Client: The target is carbonic anhydrase from Phascolarctobacterium: MATLLQEILTNNHEFLANNKCTKEISKYPQKKFALLTCMDTRLVELINKALGIHRGDAKIIQNAGTSLIGEMGETVKSLLLTIYVFDIKEIFIVGHYDCGVALTSSKDILHNMRSRGVSEQQLKLIEKDFQVWLDPYTDPAKNVLTVIKKLKANPFIPNDIPIHGLIIDPHTGKLDLLADGYKET

The starting nanobody, numbered sequentially along its chain, is: QVQLQESGGGLVQAGGSLRLSCAASGRTSSIEMSGWFRKAPGKEREFVAAIELKSGTTYYADSVKGRFAFSRDNAKNTVYLQMNSLKPEDTAVYYCVADSIVITRPPRASYYDYWGQGTQVTVSS

Structure prediction before any mutation:
């Protein structure tokens, strides 16, 4: 019986055998943009095809719910690196319909953690973090607009970088425009 | 913070006209989008109209197209909604709204951060 690790290593061996052409790709994104989107499993490959991007085109950041947590959390720091180190010129915030984060309450995750043996003392330490993040998060499209407003208010994000907001259908890949960043730069 | 103050509501007979005003105060330079929603008793809030303040591009709900029109006085930080050919169905509390980004999908009330107190418009038959 093969483990998932064994399957991945076998697949990698076959991938290398069937793909002999090596292509040098720059670390600097050719299309000069950064993408923040969701880690939803349905966006795997779909998001790249729907946006028409290939290896080397863009910097891609994926997290739970296309969220910004804190003014200088890891996602913001990643975006700052794309701007100041990797010379991106614009930012795309792409949420998706039917977002699992929008359907998850703080009570849901705390309940599941308790069921897996997380102690009440430990749950108390994280409870407010989940409440502040998850309980107001009900609309992925509203979240995209909120993320844009947070980035535009951040003093380290230059004013001349347009920030666009879109939402994708995770079943079809259809994109709907929520905010055109060119109208504000 | 931005504060919005509506005026110009009132009672009017069907077929008549009213002009609503929305004056903005506070950090008005941050406003990119302005608009109107309305709430009739027993109904949910309904999109009426919106304007992109820099470009002048306007959006109207189908129910008001051709009857309602925006204008603005840039010096006063004020937008106006001219409401013509009013119908009893237009009876509602009208709320001025604004936001700090341009919103391509204007009908969603939850997208707007700033709301006025509302002004009553009553259209009698």
């Amino acid at each position: 019986m093969a483990t998932l690790l064994q399957e991945i290593l076998t697949n990698n061996h076959e991938f290398l055998a069937n793909n002999k052409c090596t292509k040098e790709i720059s670390k600097y994104p050719q299309k000069k943009f950064a993408l923040l989107t969701c880690m939803d499993t349905r966006l795997v490959e779909l998001i790249n095809k729907a946006l028409g991007i290939h290896r080397g085109d863009a910097k891609i950041i994926q997290n739970a719910g296309t969220s910004l947590i804190g003014e200088m959390g890891e996602t913001v720091k990643s975006l700052l690196l794309t701007i100041y180190v990797f010379d991106i010129k614009e930012i795309f915030i792409v949420g998706h319909y039917d977002c699992g984060v929008a359907l998850t309450s703080s009570k849901d995750i705390l309940h599941n953690m308790r069921s897996r043996g997380v102690s009440e003392q430990q749950l108390k330490l994280i409870e407010k973090d989940f409440q502040v993040w998850l309980d107001p998060y009900t609309d992925p499209a509203k979240n995209v607009l909120t993320v844009i407003k947070k980035l535009k208010a951040n003093p380290f994000i230059p004013n001349d970088i347009p920030i666009h907001g879109l939402i994708i259908d995770p079943h079809t890949g259809k994109l709907d425009l929520l905010a055109d960043g060119y109208k504000e730069t | 913070q931005v504060q919005l103050q509506e005026s110009g509501g009132g009672l009017v007979q069907a077929g008549g006209s009213l002009r609503l005003s929305c004056a903005a105060s506070g950090r008005t330079s941050s406003i990119e989008m302005s608009g109107w929603f309305r709430k009739a008793p027993g109904k949910e809030r309904e999109f009426v109209a919106a304007i992109e303040l820099k470009s002048g591009t306007t959006y109207y709900a189908d129910s008001v197209k051709g009857r309602f029109a925006f204008s603005r006085d840039n010096a006063k930080n004020t937008v106006y909604l001219q409401m013509n050919s009013l119908k009893p169905e237009d009876t509602a509390v009208y709320y001025c709204v604004a936001d700090s980004i341009v919103i391509t999908r204007p009908p969603r009330a939850s997208y707007y951060d700033y709301w006025g107190q509302g002004t009553q418009v009553t259209v009698s038959s």

Consultant: All structures and binding changes here come from prediction, not measurement.

Client: What do the binder swaps K54->R and R105->K do?

Consultant: Predicted binding is improved, making this candidate the template. In CDR2, K54 only grazes target K183 and E184, whereas R54 rests against E184 and hydrogen-bonds to its backbone. In CDR3, K105 still touches target L178, losing both a salt bridge to target D176 and a like-charge encounter with target K174. Either swap could be responsible.

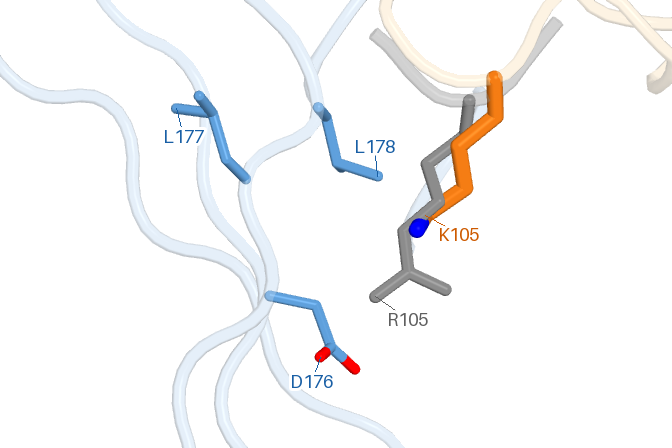
R105->K beside target D176, L177 and L178, with the old side chain gray, the new one orange and target residues blue. In every panel, a dashed line is a polar contact in that particular model; the discussion ignores those that don't recur across predictions.

Client: How about V102->K with S110->D?

Consultant: Computed binding goes down. Binder residue 102 leaves target K183 and E184 for D180 and Y182, while binder E32, E52 and R54 lose interactions with K183 or E184. Binder D110 also brings negative charge near target D139. The new salt bridge to D180 apparently cannot offset all this.

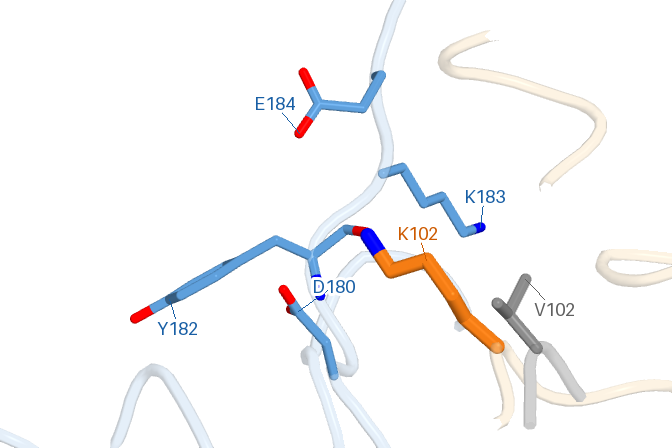
V102->K with target D180, Y182, K183 and E184.

Client: And E52->W?

Consultant: Predicted binding is reduced. This CDR2 glutamate pairs with target K183. Tryptophan lies against that lysine but cannot complement its charge, and binder R54 loses its hydrogen bond to target E184. Those polar interactions seem worth more than the added bulk.

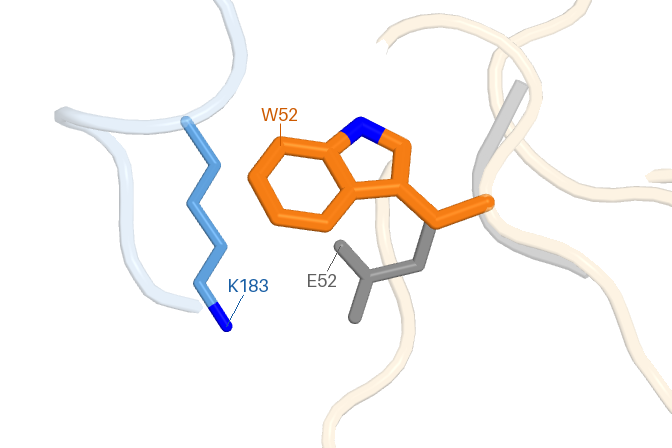
E52->W beside target K183.

Client: What happens with D99->E?

Consultant: It lowers computed binding. Both acids form a salt bridge from CDR3 to target K149, and the longer glutamate adds packing there, so the contacts do not explain the drop.

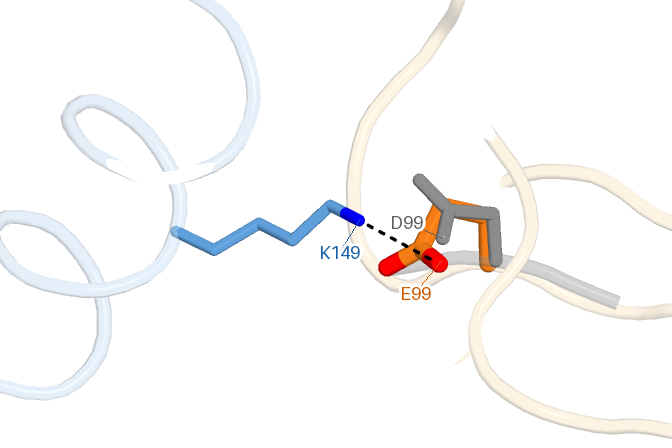
D99->E beside target K149.

Client: What about M33->Q with T104->V?

Consultant: Computed binding goes up, and both swaps enter the template. Neither residue at CDR1 position 33 makes lasting target contact. V104 gives up threonine's side-chain hydrogen bonds but keeps the backbone bond to target L178 and the packing along the L177 to A179 strand. Binder I103 gains contact with target L145, while binder D113 loses a salt bridge to target K142. Valine plausibly suits this nonpolar strand, though its effect is not isolated.

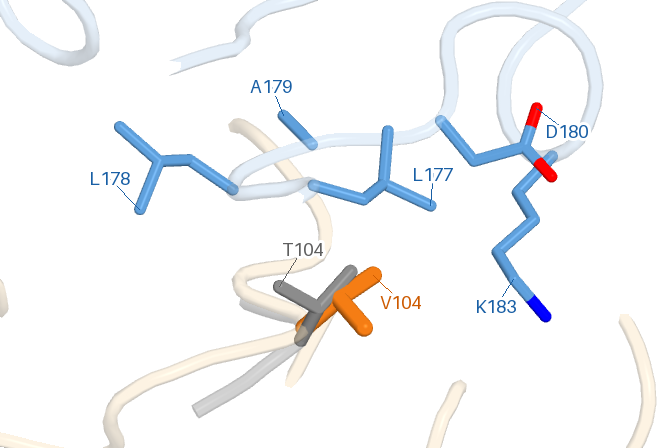
T104->V with target L177, L178, A179, D180 and K183.

Client: How do K105->H and Y111->T fare?

Consultant: Predicted binding is greatly reduced. In CDR3, Y111 covers target helix residues A141, K142 and L145, of which threonine reaches only L145. H105 loses lysine's faint contact with the target strand. The missing aromatic ring is a likely cause, but both swaps may contribute.

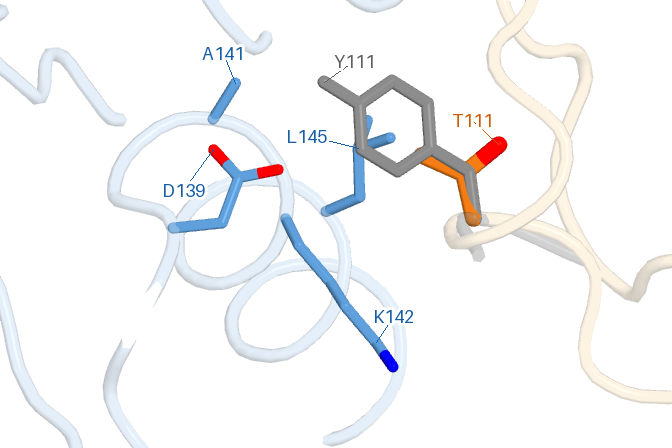
Y111->T with target D139, A141, K142 and L145.

Client: What does R54->I do?

Consultant: Computed binding goes down. Arginine lies against target E184 and donates a hydrogen bond to its backbone. Isoleucine has no side-chain donor and makes no stable contact, which probably explains the loss.

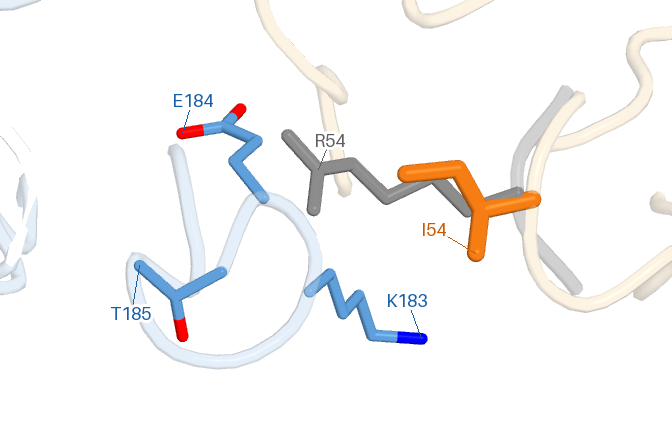
R54->I with target K183, E184 and T185.

Client: And I103->L, in CDR3?

Consultant: This candidate has reduced predicted binding. Both isomers touch target L145, but binder I101 loses target I148, even as binder Y59 gains a hydrogen bond to target K183. The different branching may disturb how the neighboring residue sits on the helix.

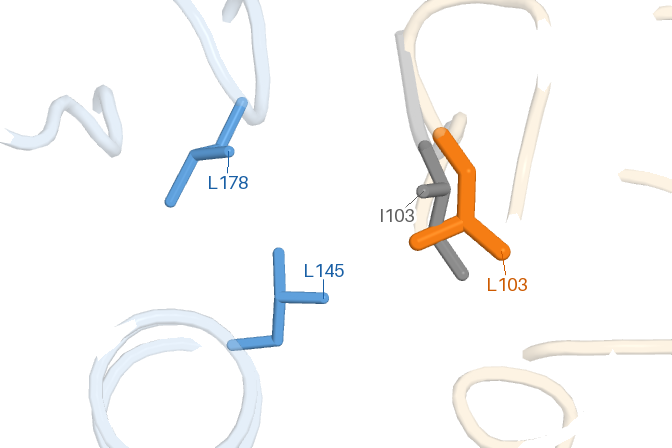
I103->L with target L145 and L178.

Client: What comes of S100->Y with K105->W?

Consultant: Predicted binding is reduced. Neither ring finds much to hold: Y100 only brushes target K152, and W105 loses lysine's light touch on target L177 and L178. Binder D113 regains its salt bridge to target K142, but binder I101 again parts from target I148.

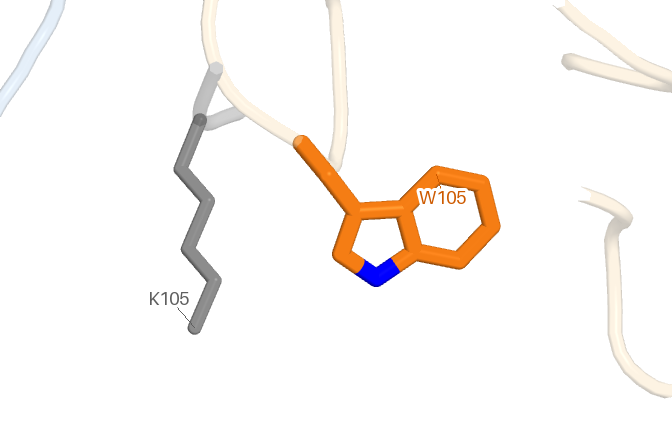
K105->W, with the old binder laid onto the new pose and no target residue close enough to draw.

Client: And S100->V with Y111->L?

Consultant: Together they lower computed binding. V100 meets target K149 more fully than serine does. L111 retains tyrosine's helix contacts, but its backbone hydrogen bond moves from target K149 to K142. Again binder D113 gains target K142 while binder I101 loses target I148, suggesting a less favorable seating of the loop.

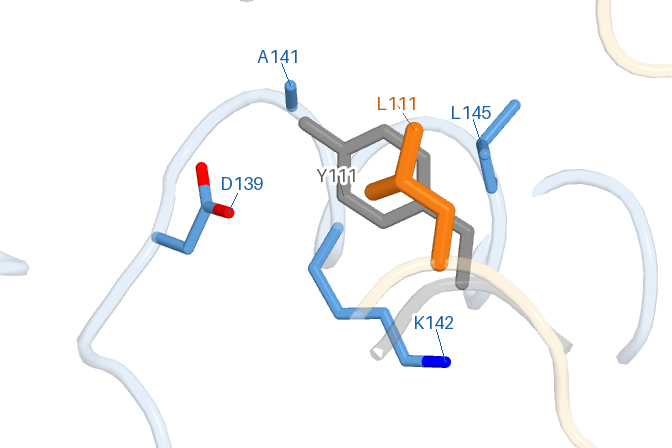
Y111->L with target D139, A141, K142 and L145.

Client: What about K105->A?

Consultant: Predicted binding is improved, and A105 joins the template. Where lysine only skims target L177 and L178, alanine nestles against L178 and forms a backbone-to-backbone hydrogen bond with it. The small side chain probably lets CDR3 approach the strand, extending the pairing made by binder V104.

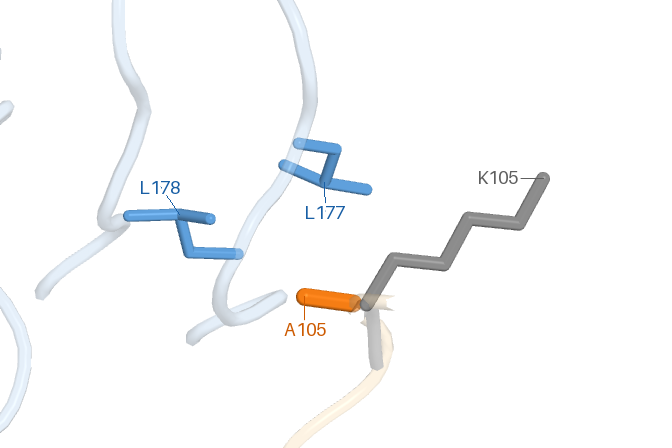
K105->A with target L177 and L178.

Client: How does R54->H with A105->Y turn out?

Consultant: Computed binding goes down sharply. H54 touches target T185 instead of bonding to E184. Y105 lies against target D176 and L178, but its backbone bond shifts to L177, and binder V104 loses target K183. Altering both attachment points may explain the large drop.

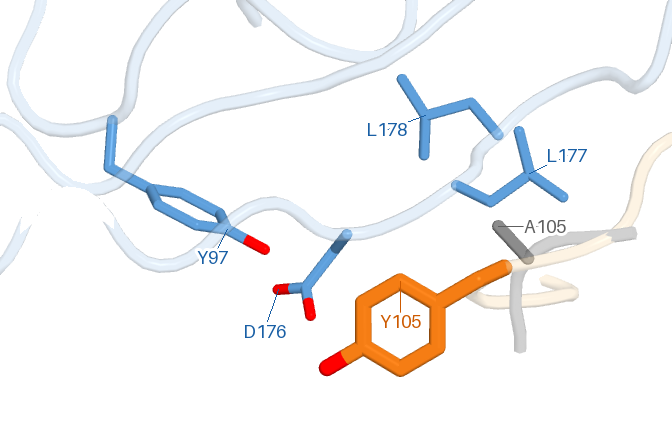
A105->Y with target Y97, D176, L177 and L178.

Client: What do V102->W and D113->Y give?

Consultant: Predicted binding is greatly reduced. In the template, V102 contacts target K183 and E184, and D113 pairs with target K149. This candidate cannot be placed reliably on the target, so crowding at 102 and the lost charge at 113 are only possible explanations.

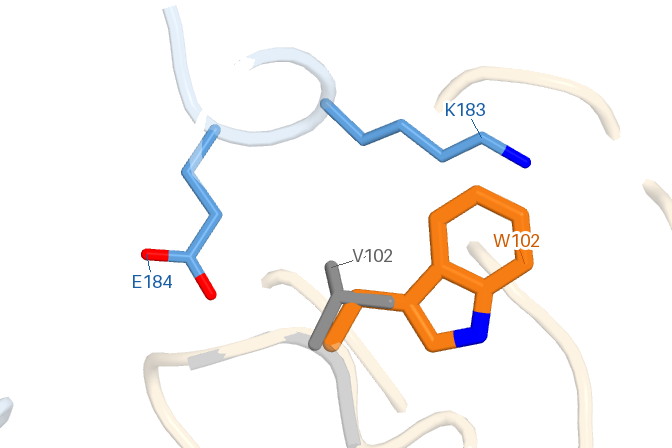
V102->W with target K183 and E184.

Client: And R54->L?

Consultant: Computed binding falls. Leucine reaches target T185 but loses arginine's packing and hydrogen bond at E184. As with isoleucine, a nonpolar side chain seems a poor substitute for a long donor.

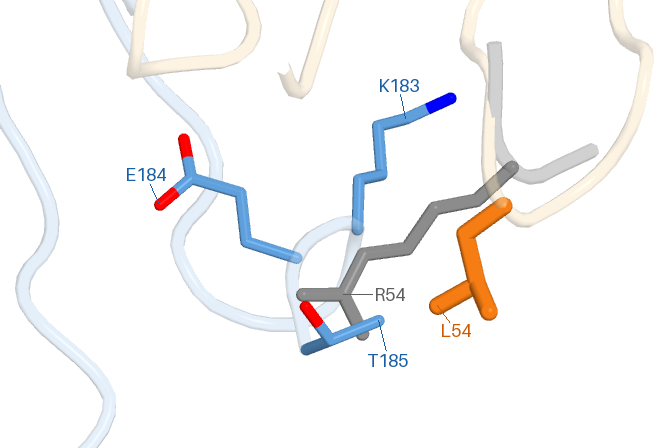
R54->L with target K183, E184 and T185.

Client: What happens with V102->E and Y111->E?

Consultant: There is a large reduction in predicted binding, and the modelled arrangement is too uncertain to read contacts from. The template's V102 packs against target K183, and its Y111 against target K142 and L145. Nearby lysines might seem to invite acids, but these positions may depend more on nonpolar surface.

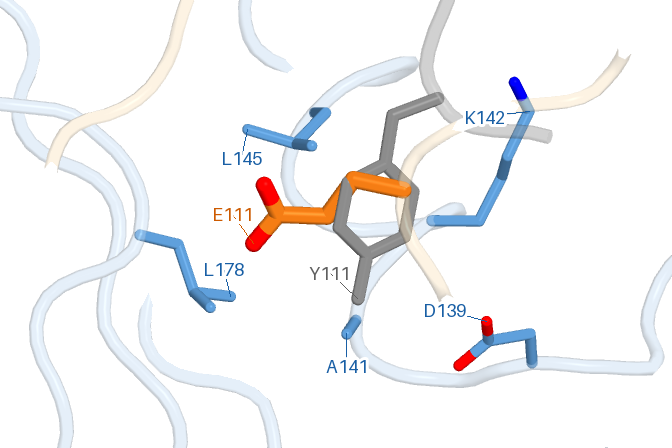
Y111->E with target D139, A141, K142, L145 and L178.

Client: How about A105->I with S110->R?

Consultant: Computed binding goes down. R110 keeps serine's backbone bond to target K142 and adds a salt bridge to target D139. However, I105 loses alanine's hold on target L178, and binder V104 loses target K183. The loss at the strand may outweigh the new charge pair, leaving R110's own effect unknown.

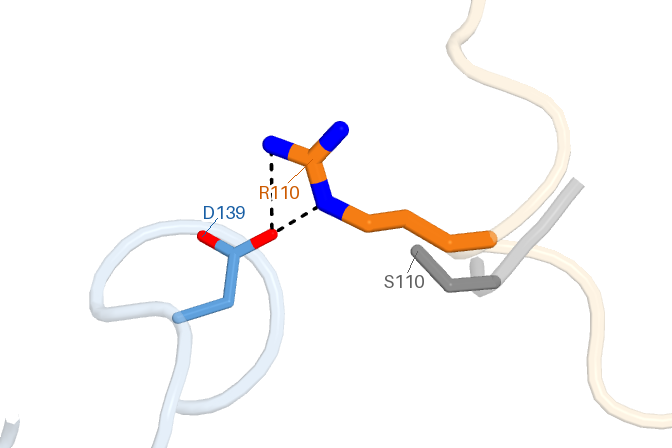
S110->R beside target D139.

Client: And A105->P with Y111->L?

Consultant: Predicted binding is strongly reduced. Proline, which has no backbone NH to donate, loses alanine's hydrogen bond and packing with target L178. L111 still meets the helix, but its backbone bond moves from target K149 to K142. Binder I101, V104 and S110 also lose contacts, suggesting disruption across CDR3.

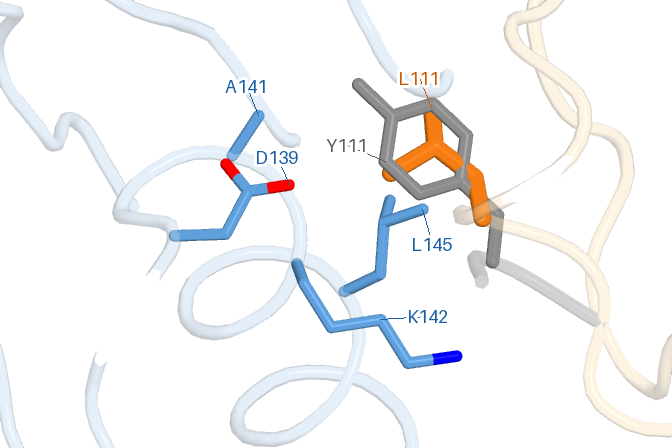
Y111->L near target D139, A141, K142 and L145.

Client: Which design is best overall?

Consultant: The template carrying M33->Q, K54->R, T104->V and R105->A, the last by way of lysine. Its predicted binding is greatly improved over the start, and its interface is modelled with confidence. Its sequence is: QVQLQESGGGLVQAGGSLRLSCAASGRTSSIEQSGWFRKAPGKEREFVAAIELRSGTTYYADSVKGRFAFSRDNAKNTVYLQMNSLKPEDTAVYYCVADSIVIVAPPRASYYDYWGQGTQVTVSS

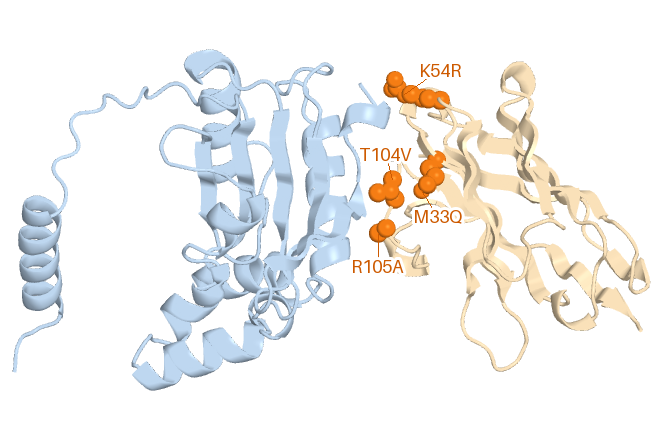
The final complex, with the target pale blue, the binder pale orange and side chains that differ from the start as orange spheres.

Client: What does this target want from a binder?

Consultant: The predictions favor a CDR3 that fits closely against both a helix and a strand. On the target helix, binder I101 and I103 supply branched nonpolar surface around L145, with I101 also reaching I148, and aromatic Y111 covers target K142 and L145. On the strand, compact V104 and small A105 pair their backbones with target L178.

Around that core, they favor complementary polar groups: binder D99 and D113 for target K149, binder E52 for target K183, binder R108 for target D139, and binder R54 for the backbone of target E184. Binder V102 and E32 add packing at K183 and E184 respectively. The roles of E32, I101 and R108 rest on modelled contacts alone.

Single swaps argue against nonpolar replacements at binder positions 52 and 54, and even against the conservative E99 and L103. Paired swaps argue, less directly, against bulk or proline at 105, large or charged residues at 102, and replacing Y111. An extra salt bridge does not ensure better predicted binding when existing packing or backbone bonds are lost.